Shaping a nanobody against a Pseudomonas DUF4440 protein

The target is a DUF4440 domain-containing protein from Pseudomonas, and the sequence used here may be just one domain of it.

Target: MLNAHVHLASCLERRRCEALLKSDQAELDLLLSPKLVYMHSTGVRDNKNSFLTKLADGSLKYLSLEFSQIGAQASDDSLIVTGLMTAKVLKAGQEKAVSSLFMTVWANEELAGGRRWRLFAHQGCPKV

The binder is a nanobody of 112 residues, numbered sequentially along the chain rather than by an antibody scheme.

Starting design: EVQLVESGGGLVQAGGSLRLSCVASGIDLSNYMLAWYRQPPGNERDWVATIDGSLTEYADSVKGRFTVSRDNAKNTLYLQMNSLEPEDTATYYCWDFQEKIWGQGTLVTVSS

Predicted complex (target, then binder):
Amino acid sequence: MLNAHVHLASCLERRRCEALLKSDQAELDLLLSPKLVYMHSTGVRDNKNSFLTKLADGSLKYLSLEFSQIGAQASDDSLIVTGLMTAKVLKAGQEKAVSSLFMTVWANEELAGGRRWRLFAHQGCPKV
Amino acid sequence: EVQLVESGGGLVQAGGSLRLSCVASGIDLSNYMLAWYRQPPGNERDWVATIDGSLTEYADSVKGRFTVSRDNAKNTLYLQMNSLEPEDTATYYCWDFQEKIWGQGTLVTVSS
């Protein structure tokens, strides 16, 4: 069981990564908590709806995206994940390379359709 | 409530094959993140394989020999074990990451 939390975190972040790359609204609707607090490394704040809107209208698009250096700790029905995001994004028509440390909180929520691990919180931090 | 029941274990000679089953009740496995773990005699449980949607992942020690799959119509998770070695001797458990439940386990003994 020593690495069970890191394995869970890696699987969840891989699903999030793939969904972001594809701008997959249906998958993201399943993965994101209705209570999501999303803090970008730039200081911009989103909730679930505003984040999904940016992906849907193309004002934020991930051209490439990789999550690495995954660490995890669990507390009851919460999983705190840390990692490194390396990405190329298209934002307002301009490509930008991004390298950010992140912390996510996943919650094992009971909603219609059963229990699911959903992204509850995200904080990005620029890597220096 | 939610139950996982493993079966298919037994005694097999080295180089042989077995297929383990894990039948679920109380949940629909089609969208769940599931895993196989194994506990060698006198040791802790070790991760073997994970299936999450269409994605699969394997421990290095079993990669290329074991295959995890699922049959949604039968609500069953499988572990196909080929080229078995004595080091694969263990009780095998299925695990549900969402419900945080284990099955009762099925014993696999690989003789040399």

The site centers on a helical stretch of the target bearing A4, H7, L8, C11, L12, R14, R15 and E18. Nearby lie E27, the loop residues D76 and D77, and the strand residues N108, R115, R116 and W117. All structures and outcomes here are computed, and none has been confirmed by experiment. Each new design is made from, and compared with, the best so far, called the working design.

How do G53R and L55K together affect predicted binding? Both sit in the binder's CDR2, where G53 has no steady contact and L55 rests against the target's R14. The effect is positive, and this becomes the working design. R53 lies against the target's R15 and forms a salt bridge with E27, while K55 keeps the R14 contact and pairs with E18. Reaching these acids probably outweighs the positive charge R53 brings near R15 and R116, and the loss of a hydrogen bond from the binder's T50 to H7. Neither mutation can be credited alone.

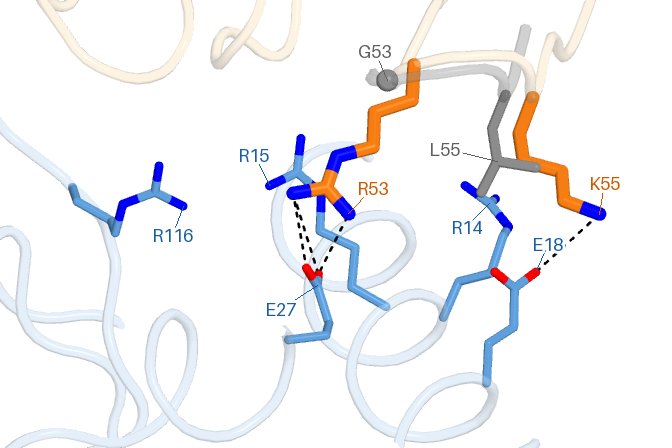
G53R and L55K near the target's R14, R15, E18, E27 and R116, with old side chains in gray, new ones in orange and target residues in blue. Only one of the repeated predictions is pictured each time, with dashes for its possible hydrogen bonds; the text follows the consensus of the predictions, so the two can differ.

Is F97I bad news for binding? The binder's F97, in CDR3, sits against the target's A4, H7 and L8, and its backbone hydrogen-bonds to W117. Yes, predicted binding suffers greatly, and F97 stays. No reliable bound structure emerges. Isoleucine is hydrophobic too, but its short, branched shape may not cover the helix as a flat ring does.

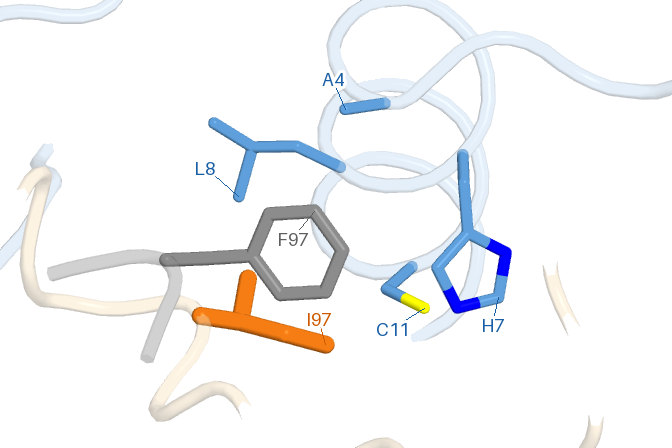
F97I beside the target's A4, H7, L8 and C11.

What is the net effect of D52S? This CDR2 aspartate touches the target's C11 and R15 and forms a salt bridge with the latter. The prediction is a large loss in binding, so the mutation is dropped. The complex can no longer be modelled with confidence, plausibly because serine offers the arginine no negative charge.

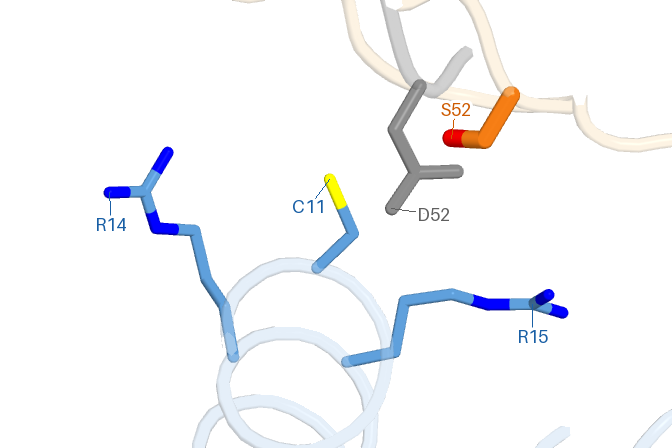
D52S beside the target's C11, R14 and R15.

How does F97T, which replaces the ring lying on the target's A4, H7 and L8, alter the interaction? The modelled interaction is diminished, and the working design stands. The binder's placement becomes uncertain. Small, polar threonine probably leaves much of that patch uncovered.

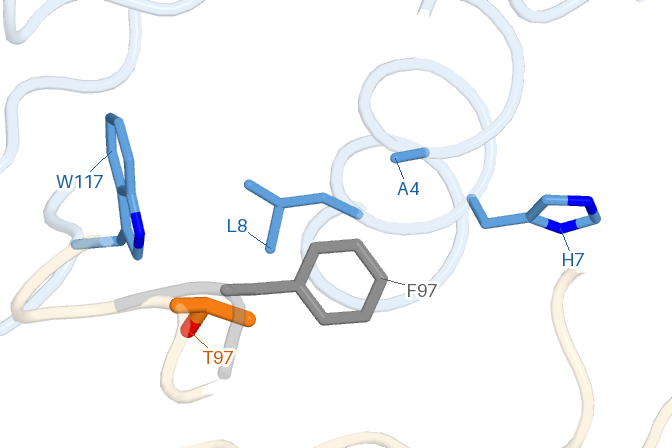
F97T with the target's A4, H7, L8 and W117.

Is a design with D52Y, which exchanges the acid facing the target's R15 for a large aromatic residue, expected to bind more strongly or more weakly? Much more weakly, so D52 remains. There is no trustworthy pose to inspect, but failure with both a small and a large neutral residue suggests that charge matters here.

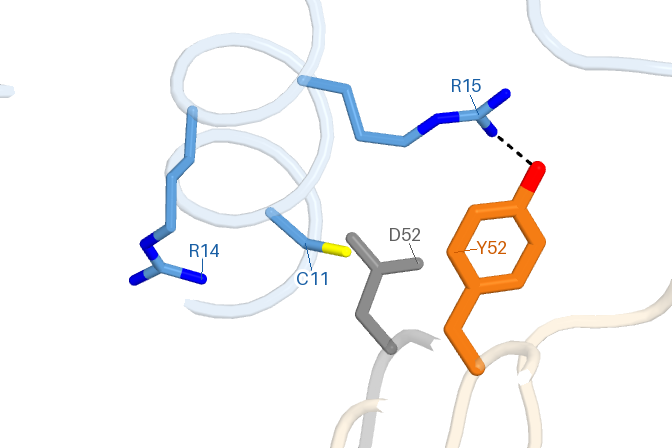
D52Y with the target's C11, R14 and R15.

What impact do R53N and F97Y have together? R53 bridges to the target's E27 and leans on R15, while F97 covers A4, H7 and L8. The predicted impact is negligible, and neither is kept. N53 only grazes R15. Y97 loses H7 but retains A4, L8 and the backbone bond to W117. An aromatic ring at 97 seems to preserve the fit, and the E27 bridge looks dispensable, although the two mutations could be offsetting each other.

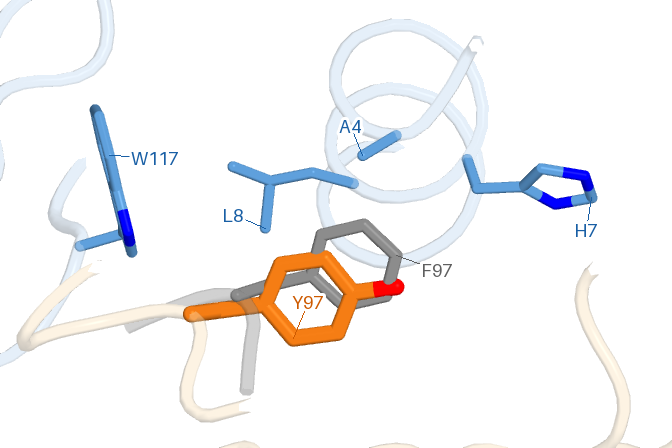
F97Y against the target's A4, H7, L8 and W117.

Does combining D52T with R53S spell trouble? These CDR2 neighbors form salt bridges with the target's R15 and E27, respectively. Yes, predicted binding falls sharply, and both are discarded. No dependable complex is found. Losing the acid is the likelier cause, since the other D52 replacements do similar damage by themselves, but R53S may contribute.

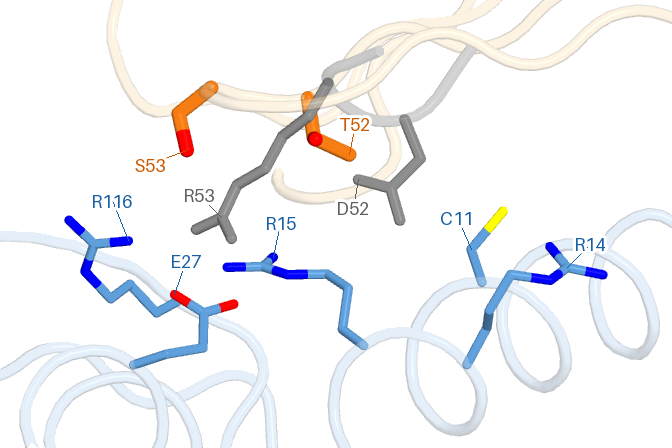
D52T and R53S near the target's C11, R14, R15, E27 and R116.

What is the net result of N31H, in CDR1, where the binder's asparagine just brushes the target's R15 and R116? There is essentially no net change in predicted binding, so N31 stays. H31 makes a backbone hydrogen bond to R15, but its mostly neutral ring probably offers the arginines little more than asparagine does.

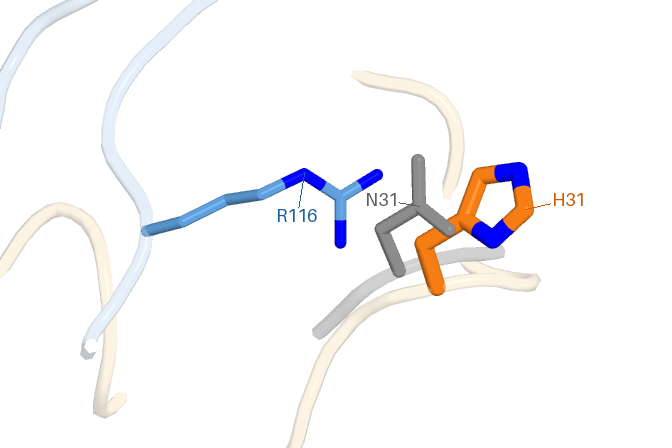
N31H beside the target's R116.

How does K100R change the interaction? In the working design, this CDR3 lysine hydrogen-bonds to the backbone of the target's D76 and rests on W117. It leaves the computed interaction about the same and is not adopted here. R100 keeps the D76 bond and forms a salt bridge with D77 but gives up W117, perhaps an even trade.

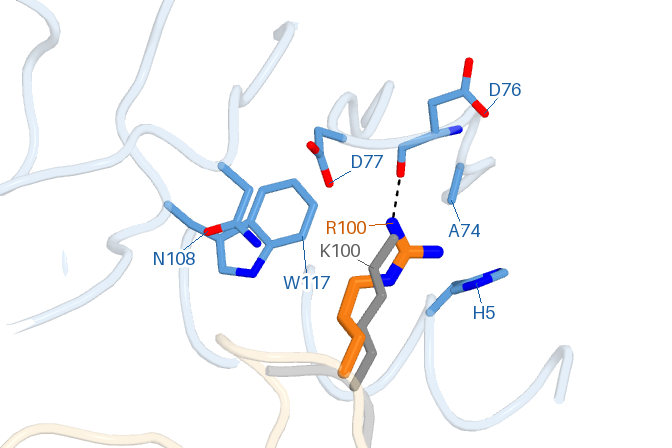
K100R among the target's H5, A74, D76, D77, N108 and W117.

Do R53K and F97L, replacing the arginine that reaches the target's E27 and the ring on A4, H7 and L8, make a stronger binder or a weaker one? A weaker one is predicted, and the pair is set aside. Its bound position is unresolved. Lysine preserves the charge at 53, so suspicion falls on the missing ring, though this design cannot separate the two.

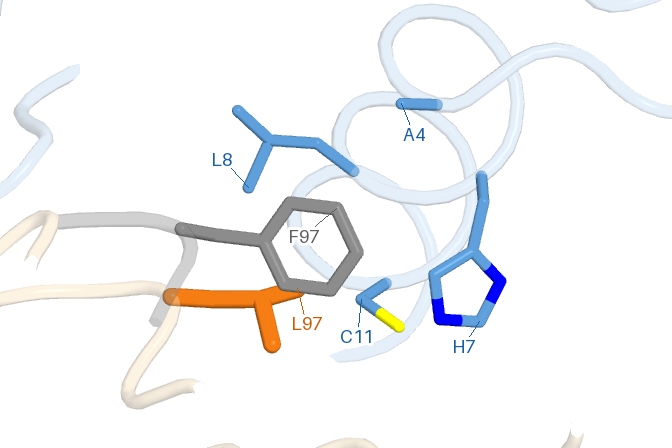
F97L near the target's A4, H7, L8 and C11.

How would you rate the impact of F97Q, which puts a flexible amide where phenylalanine meets the target's A4, H7 and L8? It is predicted to be strongly negative, and F97 is retained. Again no convincing pose appears. Glutamine is probably a poor match for this largely nonpolar patch, and every design without an aromatic residue here has lost ground.

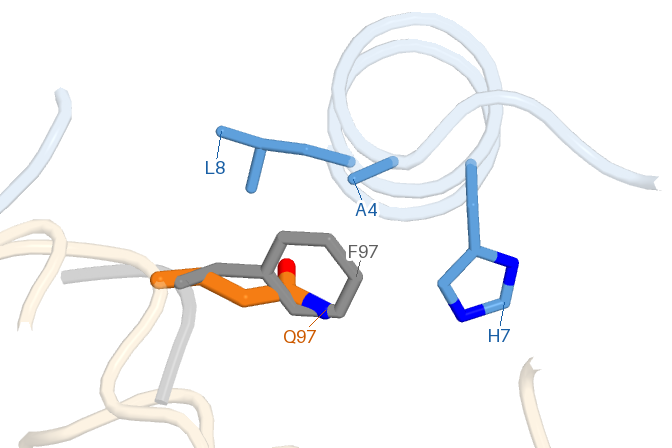
F97Q near the target's A4, H7 and L8.

Is N31D bad news, given that the binder's asparagine makes only glancing contact with the target's R15 and R116? No, it is very good news: predicted binding rises greatly, and this becomes the working design. D31 forms salt bridges with both arginines and a backbone hydrogen bond to R15. Histidine made that backbone bond without benefit, and aspartate is nearly the same size as asparagine, so the negative charge is the likely reason.

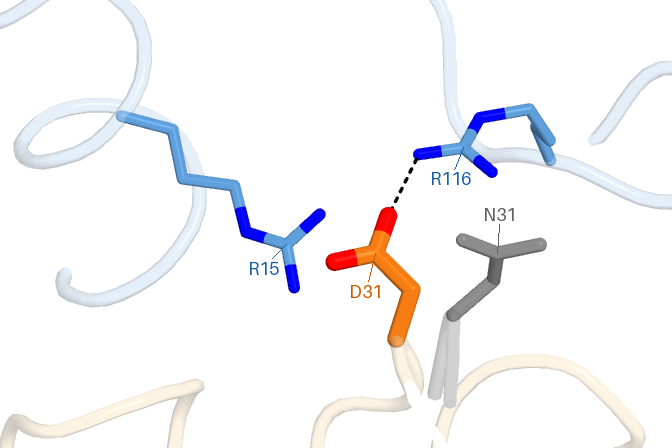
N31D beside the target's R15 and R116.

What is the net effect of Q98F together with K100R? In the working design's CDR3, Q98 makes a backbone hydrogen bond to the target's N108, and K100 forms a salt bridge with D77. A gain in binding is predicted, and both are carried forward. F98 keeps the backbone bond and lies against R116 and W117. R100 holds D77, bonds to the D76 backbone and touches N108, though it sits near the like-charged R115. The binder's Y32 and E99 also gain hydrogen bonds to the R115 backbone. K100R alone was neutral earlier, which points toward the new ring, but that was before N31D, and the two may cooperate.

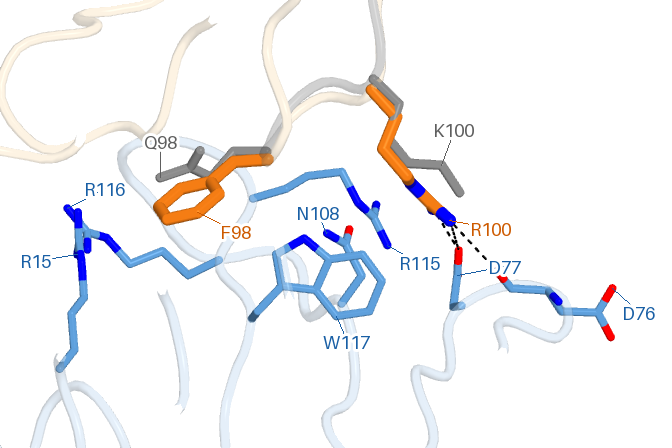
Q98F and K100R among the target's R15, D76, D77, N108, R115, R116 and W117.

How does R100G, removing the side chain that engages the target's D76, D77 and N108, alter the interaction? The modelled interaction is greatly diminished, so R100 stays. The binder has no well-defined placement. Glycine cannot reach the acidic loop, and it may also make CDR3 too flexible.

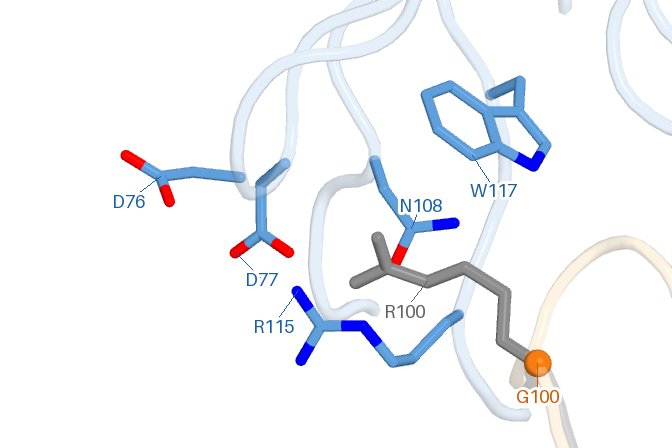
R100G laid onto the earlier design's pose, near the target's D76, D77, N108, R115 and W117.

Does M33I, in CDR1, give a stronger or a weaker binder than the methionine lying on the target's H7, L8 and C11? A stronger one, by prediction, and it becomes the working design. I33 keeps C11 and exchanges H7 and L8 for L12 and R15, while the binder's F98 gains contact with R115. The stiffer, branched side chain may sit more snugly on the helix, though the contacts alone do not explain the gain.

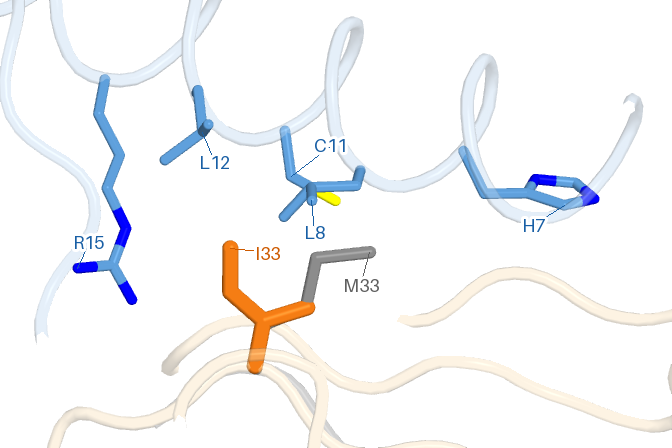
M33I against the target's H7, L8, C11, L12 and R15.

What impact do D52G and R100K have together? D52 now touches the target's C11 and bridges to both R14 and R15, while R100 engages D76, D77 and N108. The predicted impact is strongly negative, and neither is kept. No credible complex results. Earlier designs tolerated lysine at 100, so losing the acid at 52 is the more probable cause.

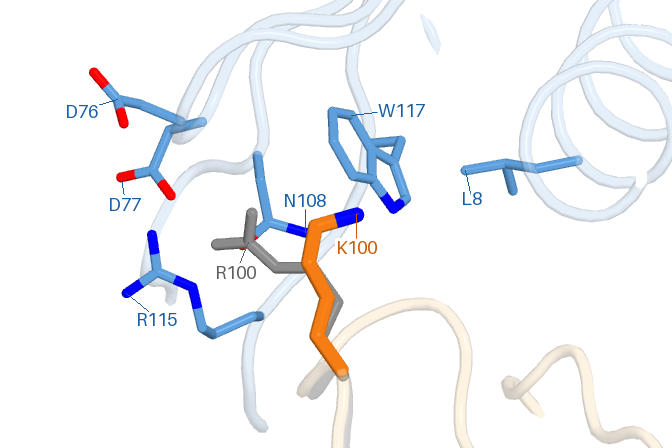
R100K laid onto the earlier design's pose, near the target's L8, D76, D77, N108, R115 and W117.

The best design overall carries N31D, M33I, G53R, L55K, Q98F and K100R. It is predicted to bind far better than the starting design, and its interface is modelled with confidence.

Final design: EVQLVESGGGLVQAGGSLRLSCVASGIDLSDYILAWYRQPPGNERDWVATIDRSKTEYADSVKGRFTVSRDNAKNTLYLQMNSLEPEDTATYYCWDFFERIWGQGTLVTVSS

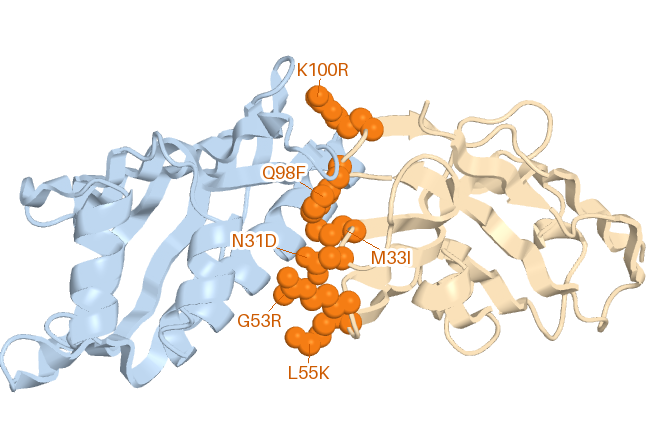
The whole final complex, with the target in pale blue, the binder in pale orange and the side chains that differ from the start as orange spheres.

The predictions favor a binder that meets this target's arginines with acids: aspartate at 31 for R15 and R116, and aspartate at 52 for R14 and R15. They favor an aromatic ring at 97 over the target's A4 and L8, and isoleucine at 33 against C11 and L12. Phenylalanine at 98, beside W117, is supported in combination with arginine at 100, a position that suits a long, basic side chain reaching D76 and D77. Basic residues at 53 and 55, facing E27 and E18, help as a pair, though 53 appears more forgiving. The changes to avoid, by these predictions, are removing the acid at 52, placing a nonaromatic residue at 97 and cutting 100 back to glycine.